Q: The target is a Trm112 family protein from Pseudomonadota: MDTKHLDMIVCPVTKSPLQHLDSERLAQMNTAIDAGGVHNHAEQSVSESLGEALVTHDGRVIYPIVDGIPILLEEESIDWNQIVE

The starting binder is a nanobody: QVQLQESGGGLVQAGSSLRLACAATGSDFILFNMGWYRQAPGKQRGMVAIISVNGKTIYADSVKGRFTISRDNAKNTVYLQMNSLKPEDTATYYCHAVDLIKYDGYYDVSSYWGQGTQVTVSS

Here is the predicted structure of the unmutated complex.
Amino acid sequence: MDTKHLDMIVCPVTKSPLQHLDSERLAQMNTAIDAGGVHNHAEQSVSESLGEALVTHDGRVIYPIVDGIPILLEEESIDWNQIVE
Amino acid sequence: QVQLQESGGGLVQAGSSLRLACAATGSDFILFNMGWYRQAPGKQRGMVAIISVNGKTIYADSVKGRFTISRDNAKNTVYLQMNSLKPEDTATYYCHAVDLIKYDGYYDVSSYWGQGTQVTVSS
């Protein structure tokens, strides 16, 4: 039910379609989060691992999903270019 | 086309409670998420609490156990009950809403902000 709507949502900034961040890239992001090197668009540290996320199709802009709730706000988004591996 | 109006801010002593309200008005909208963000002088705006249309809630760690977000869908209003207030809770509190608009096979996302209500907690 919820995944049906998530697959049909566009990024509020770029208007690009969103998709679930795959498990490999999610794990890479969580490794970087655990190391303390990840900041959101508002320049706040992201300190908790993510269970799910959405990403633009170009792989650049990531929105956290927390307890099934997508956080569709640029200030909370994460730029993939921070994630080195 | 969603307008958000906050109310309930003020100056209180530490340990006090306040209840913020944010009423959404307008036409042709579906409110997906509603919530509260806050910004203190010299700090960046940060999430305080979010409540989904289904009633699921998210809280910032700094407010868990003290703040409660709730939603009255009949009135299109979100509330923030703030208990055991601390000086570090001093900030401008902004109401935020996300509307989803169906658009040619996609849901477009519109984000709306209120003008903010000041909460000041003196020690």

Where does it sit?

A: It covers a largely hydrophobic target stretch from Val66 to Leu73, while its CDR3 loop also reaches the target segment from Met8 to Lys15. Numbering is sequential along each chain, not an antibody scheme. All structures and outcomes here come from computation, and none from measurement.

Q: The first round gives the binder F32H, S52T and S111N. What happens?

A: Predicted binding is much weaker. Binder Phe32 originally rests on target Pro70 and Leu72, binder Ser52 meets target Ile69, and binder Ser111 grazes target Leu73. The variant has no reliable placement, so its contacts cannot explain the loss.

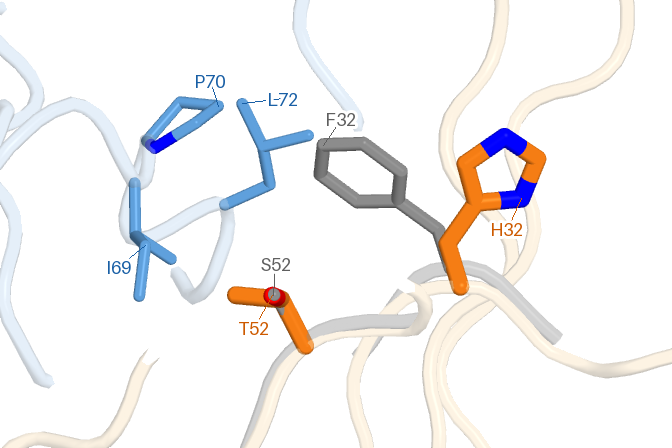
F32H and S52T overlaid on the earlier pose, with old side chains gray, new ones orange, and target Ile69, Pro70 and Leu72 blue. In every panel, a dashed line is a polar contact in that particular model; the description keeps to bonds found in a majority of the models.

Q: What about I50Y, Y106V and V109M?

A: They weaken predicted binding greatly. All alter hydrophobic contacts: binder Ile50 with target Ile71, binder Tyr106 with target Val10, and binder Val109 with target Pro12 and Leu72. The changed sizes may spoil the fit, but no dependable pose shows how.

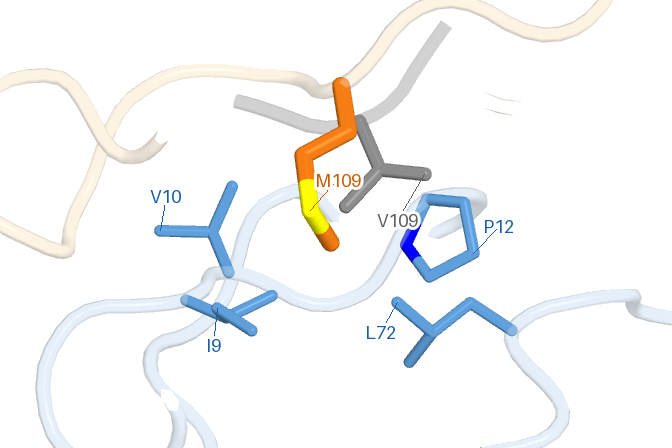
V109M overlaid on the earlier pose, beside target Ile9, Val10, Pro12 and Leu72.

Q: And F32Y, Y107P and D108F?

A: Predicted binding is weaker, and the pose uncertain. At the start, binder Tyr107 hydrogen-bonds backbone to backbone with target Met8 and Val10, and binder Asp108 forms a salt bridge with target Lys15. Proline lacks a backbone NH and phenylalanine a charge, so either could contribute, as could the added hydroxyl at binder position 32.

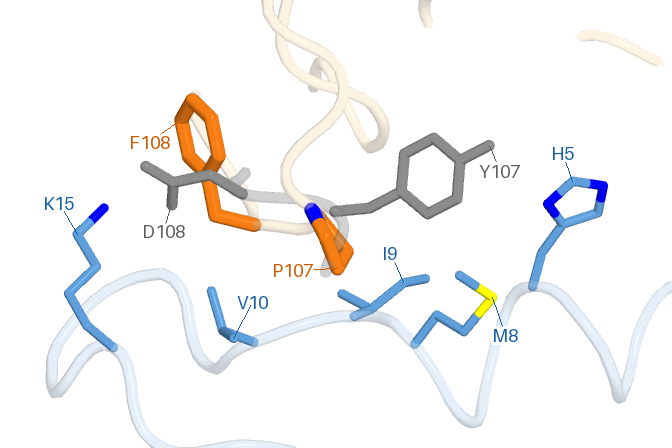
Y107P and D108F overlaid on the earlier pose, near target Met8, Ile9, Val10 and Lys15.

Q: How do I58L, Y106F and Y107R fare?

A: Binding is predicted to be far weaker, with no clear pose. Binder Ile58 normally lies against target Val66 and Ile69, and the tyrosines against target Met8 to Val10. Charged arginine may suit that greasy surface poorly, though its effect is not isolated.

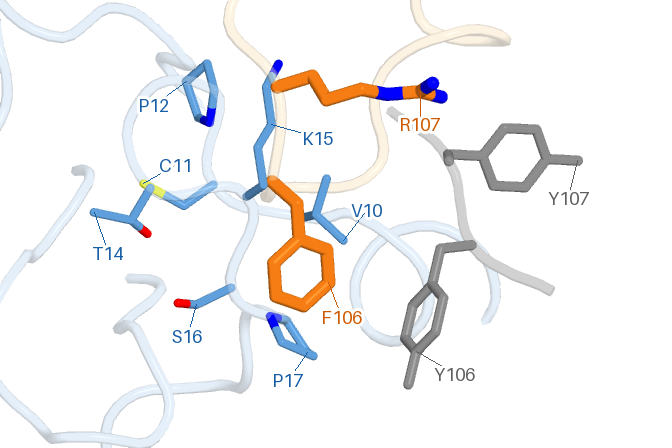
Y107R and Y106F overlaid on the earlier pose, near target Val10, Pro12 and Lys15.

Q: What does L100F do alone?

A: It makes predicted binding much weaker. Binder Leu100, in CDR3, only brushes target Leu72, yet the variant cannot be placed reliably. That slight contact explains little; perhaps the rigid ring crowds the interface or reshapes the loop.

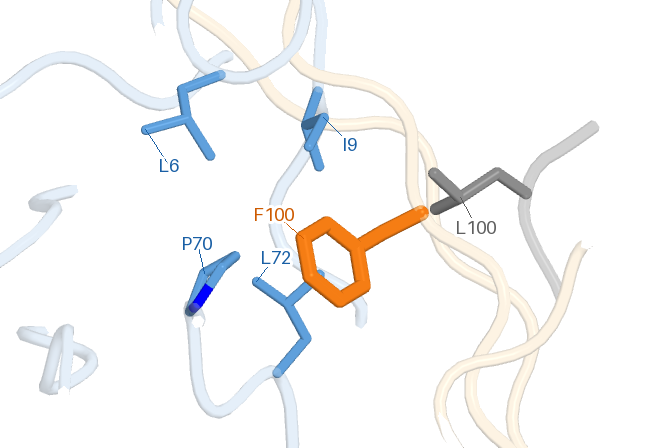
L100F overlaid on the earlier pose, with target Leu6, Ile9, Pro70 and Leu72.

Q: What comes of I58F, H96L and Y106Q?

A: Much weaker predicted binding. The replaced residues touch target Val66 and Ile69, Leu73, and Val10, respectively. With several patches altered and no trustworthy new pose, the cause stays open.

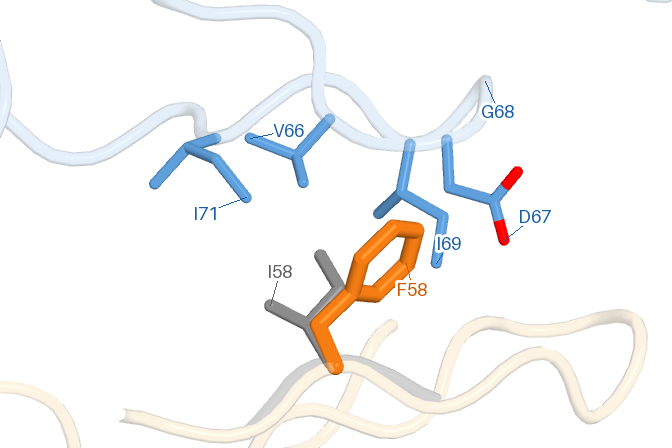
I58F overlaid on the earlier pose, near target Val66, Ile69 and Ile71.

Q: And F32W, N33V and Y107S?

A: Predicted binding weakens sharply, leaving the pose unresolved. Valine cannot reproduce the hydrogen bond from binder Asn33 to the backbone of target Pro70. Tryptophan adds bulk nearby, and serine removes the ring lying on target Met8 and Ile9. Any of these could matter.

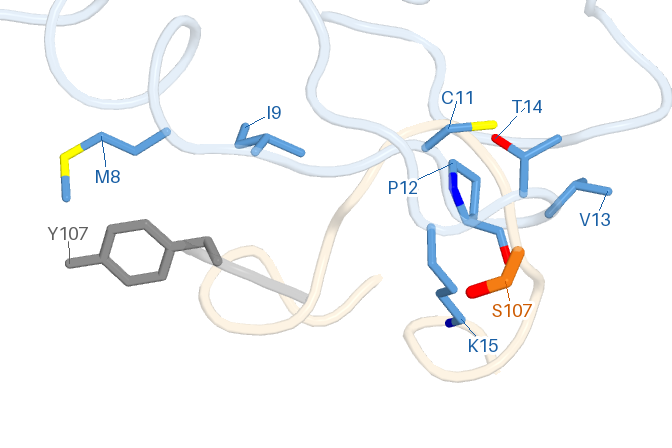
Y107S overlaid on the earlier pose, near target Met8, Ile9 and Pro12.

Q: How about F32H, N33L and S111N?

A: Predicted binding is much stronger, and this design replaces the start as the running best. The pose shifts. In CDR1, His32 meets target Ile69, where phenylalanine met target Pro70 and Leu72. Binder Leu33 trades asparagine's hydrogen bond for packing against target Val66, Ile69 and Ile71, while binder Asn111 only skims target Leu72 and Leu73.

Binder Tyr37, the Met47 backbone and Ser52 gain hydrogen bonds to target Glu76, Gln44 and Asp67, respectively, and binder Asp61 escapes the like charge of target Glu48. Leucine plausibly suits the hydrophobic patch, but it is never tested alone, so the credit is shared.

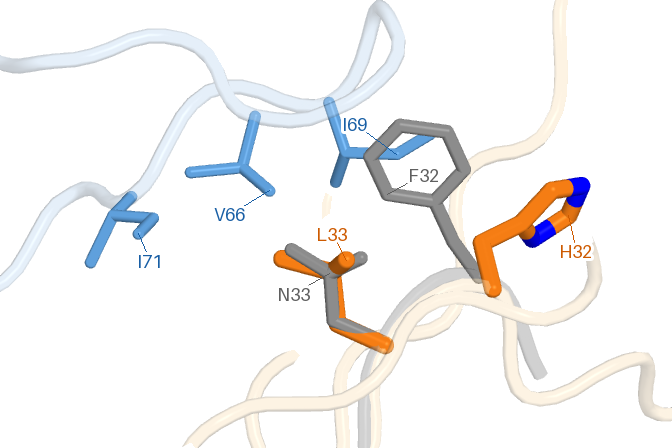
N33L and F32H with target Val66, Ile69 and Ile71, the old binder overlaid on the new pose.

Q: With those mutations carried forward, what does N54E do?

A: Predicted binding becomes weaker. Binder Asn54, in CDR2, hydrogen-bonds to target Asp67, whereas glutamate puts a negative charge beside that acid. Repulsion is a likely reason. Binder Tyr107 also loses its bond to the backbone of target Asp2, although binder Asn111 gains contacts.

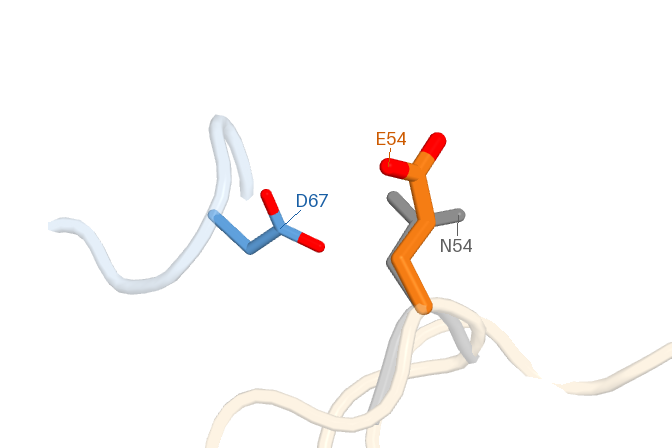
N54E beside target Asp67.

Q: What about a round of H96K, K102G and Y103I?

A: The result is far weaker predicted binding. Binder Lys96 keeps histidine's contact with target Leu73 and adds a salt bridge to target Glu75, but binder positions 102 and 103 let go of target His5. The pose shifts, taking binder His32 and Leu33 off target Ile69. The new salt bridge apparently cannot offset the lost packing.

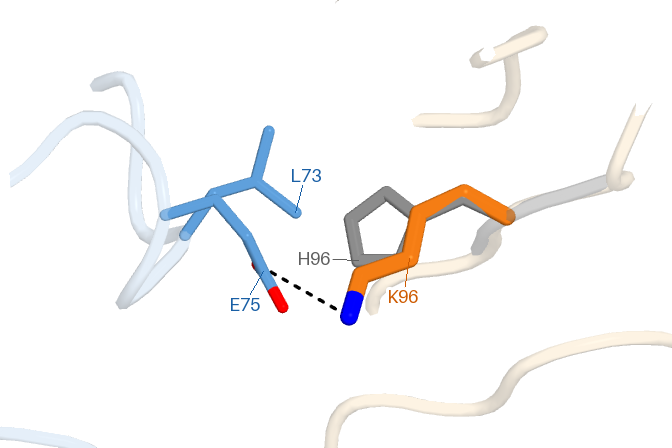
H96K with target Leu73 and Glu75, the old binder overlaid on the new pose.

Q: And L33N, K102R and N111S?

A: Predicted binding is much weaker, without a dependable pose. Binder positions 33 and 111 revert, and arginine replaces the lysine resting on target His5. Losing leucine from the hydrophobic patch is a reasonable explanation, though not an isolated one.

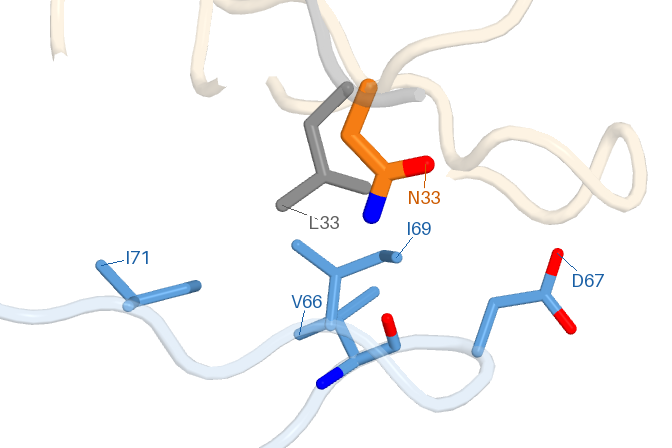
L33N overlaid on the earlier pose, with target Val66, Asp67, Ile69 and Ile71.

Q: What does Y103H do by itself?

A: It weakens predicted binding greatly. Binder Tyr103 hardly reaches target His5, whereas the new histidine bonds to it through the binder's backbone. Binder Gln44 also gains a hydrogen bond to target His41. These contacts do not explain the loss.

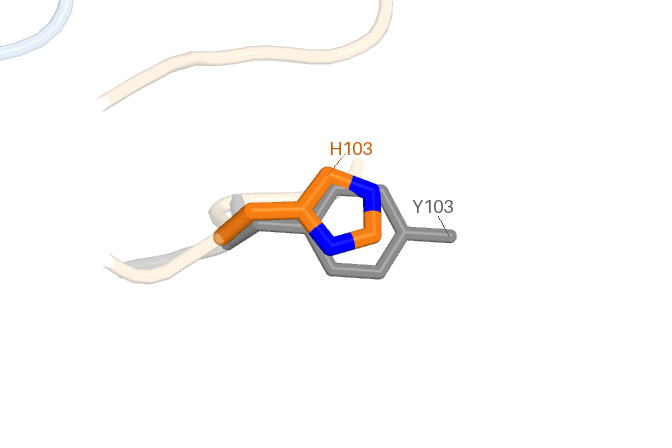
Y103H, with no target residue near enough to be drawn.

Q: How do L33V, Y106V and Y107M fare?

A: Binding is expected to be much weaker, and placement is uncertain. In the running best, binder Tyr106 covers target Met8. Binder Tyr107 nestles among target Met1, Asp2, His5, Leu6 and Ile9, hydrogen-bonding to the target backbone. Removing both rings may undo this, while valine shortens the reach of binder position 33.

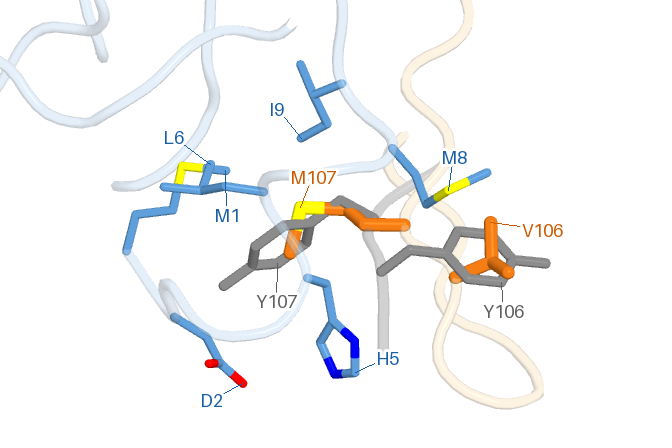
Y107M and Y106V with target Met1, Asp2, His5, Leu6, Met8 and Ile9.

Q: And S52N, Y103F and Y107D?

A: Predicted binding is far weaker, with no settled pose. Aspartate puts a short, charged group where binder Tyr107 packs broadly, near acidic target Asp2. That looks unfavorable, but the round also alters binder Ser52, which bonds to target Asp67, and binder Tyr103, near target His5.

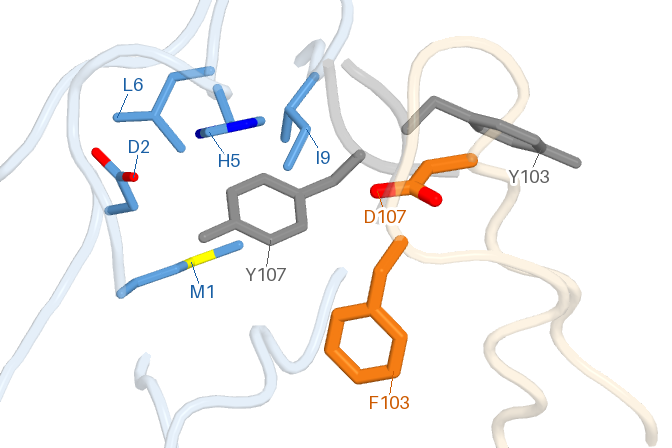
Y107D and Y103F overlaid on the earlier pose, with target Met1, Asp2, His5, Leu6 and Ile9.

Q: What does S52T do alone?

A: Predicted binding is stronger, making this the running best. Binder Thr52 keeps serine's hydrogen bond and packing with target Asp67 and also reaches target Ile69. Binder Ile50 and Lys56 gain contact with target Val66, while binder Leu33 leaves target Ile71.

The extra methyl probably adds packing without sacrificing the hydroxyl. The same mutation belongs to the much weaker prediction in the first round, so its value may depend on the surrounding residues and pose.

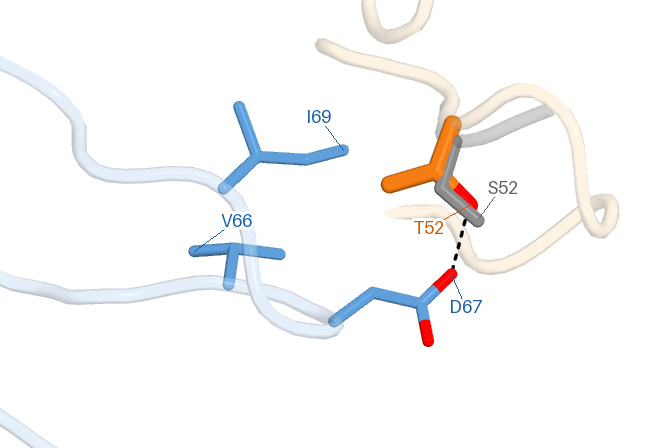
S52T with target Val66, Asp67 and Ile69.

Q: Keeping that threonine, what about L33V, N54Y and N111W?

A: They make predicted binding much weaker and the pose unreliable. Valine shortens the side chain touching target Ile69, tyrosine replaces a hydrogen-bond partner of target Asp67, and tryptophan adds bulk near target Leu72 and Leu73. Their effects cannot be separated.

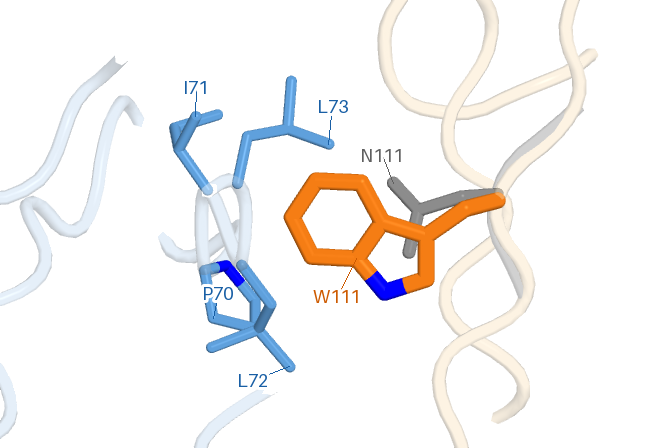
N111W overlaid on the earlier pose, with target Pro70, Ile71, Leu72 and Leu73.

Q: Which design is best overall?

A: The one carrying F32H, N33L, S52T and S111N, whose predicted binding is much stronger than the start's: QVQLQESGGGLVQAGSSLRLACAATGSDFILHLMGWYRQAPGKQRGMVAIITVNGKTIYADSVKGRFTISRDNAKNTVYLQMNSLKPEDTATYYCHAVDLIKYDGYYDVSNYWGQGTQVTVSS

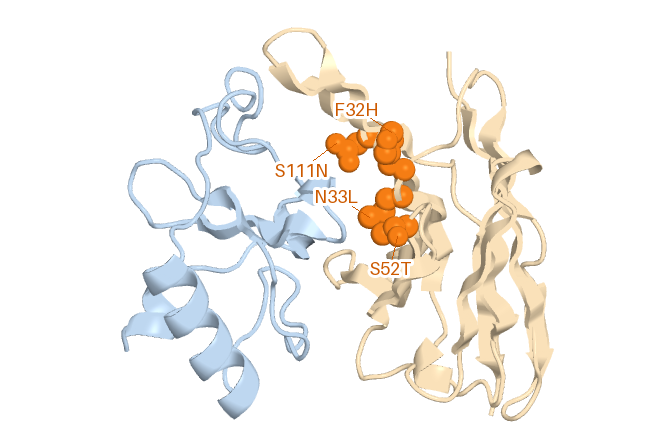
The whole final complex, with the target pale blue, the binder pale orange, and side chains that differ from the start as orange spheres.

Q: What does this target want from a binder?

A: The predictions favor covering target Val66, Ile69, Pro70 and Leu72 with mostly aliphatic side chains, here binder Leu33, Ile50, Ile58, Val98, Leu100 and Val109, joined by His32. Beside target Asp67, they favor small, neutral hydrogen-bond donors such as binder Thr52 and Asn54.

At the target's N-terminus, they favor keeping the binder's aromatic Tyr106 and Tyr107, along with Lys102 and Tyr103. Binder Tyr37, His96 and Trp113 supply rings around target Leu73. Binder Arg45 pairs with target Glu75 and binder Tyr37 with target Glu76, though these framework positions are untested.

The predictions argue against an acid at binder position 54, phenylalanine at 100 and histidine at 103. Every combination replacing binder Tyr106 or Tyr107 also weakens predicted binding, and an added salt bridge or hydrogen bond does not guarantee a stronger prediction.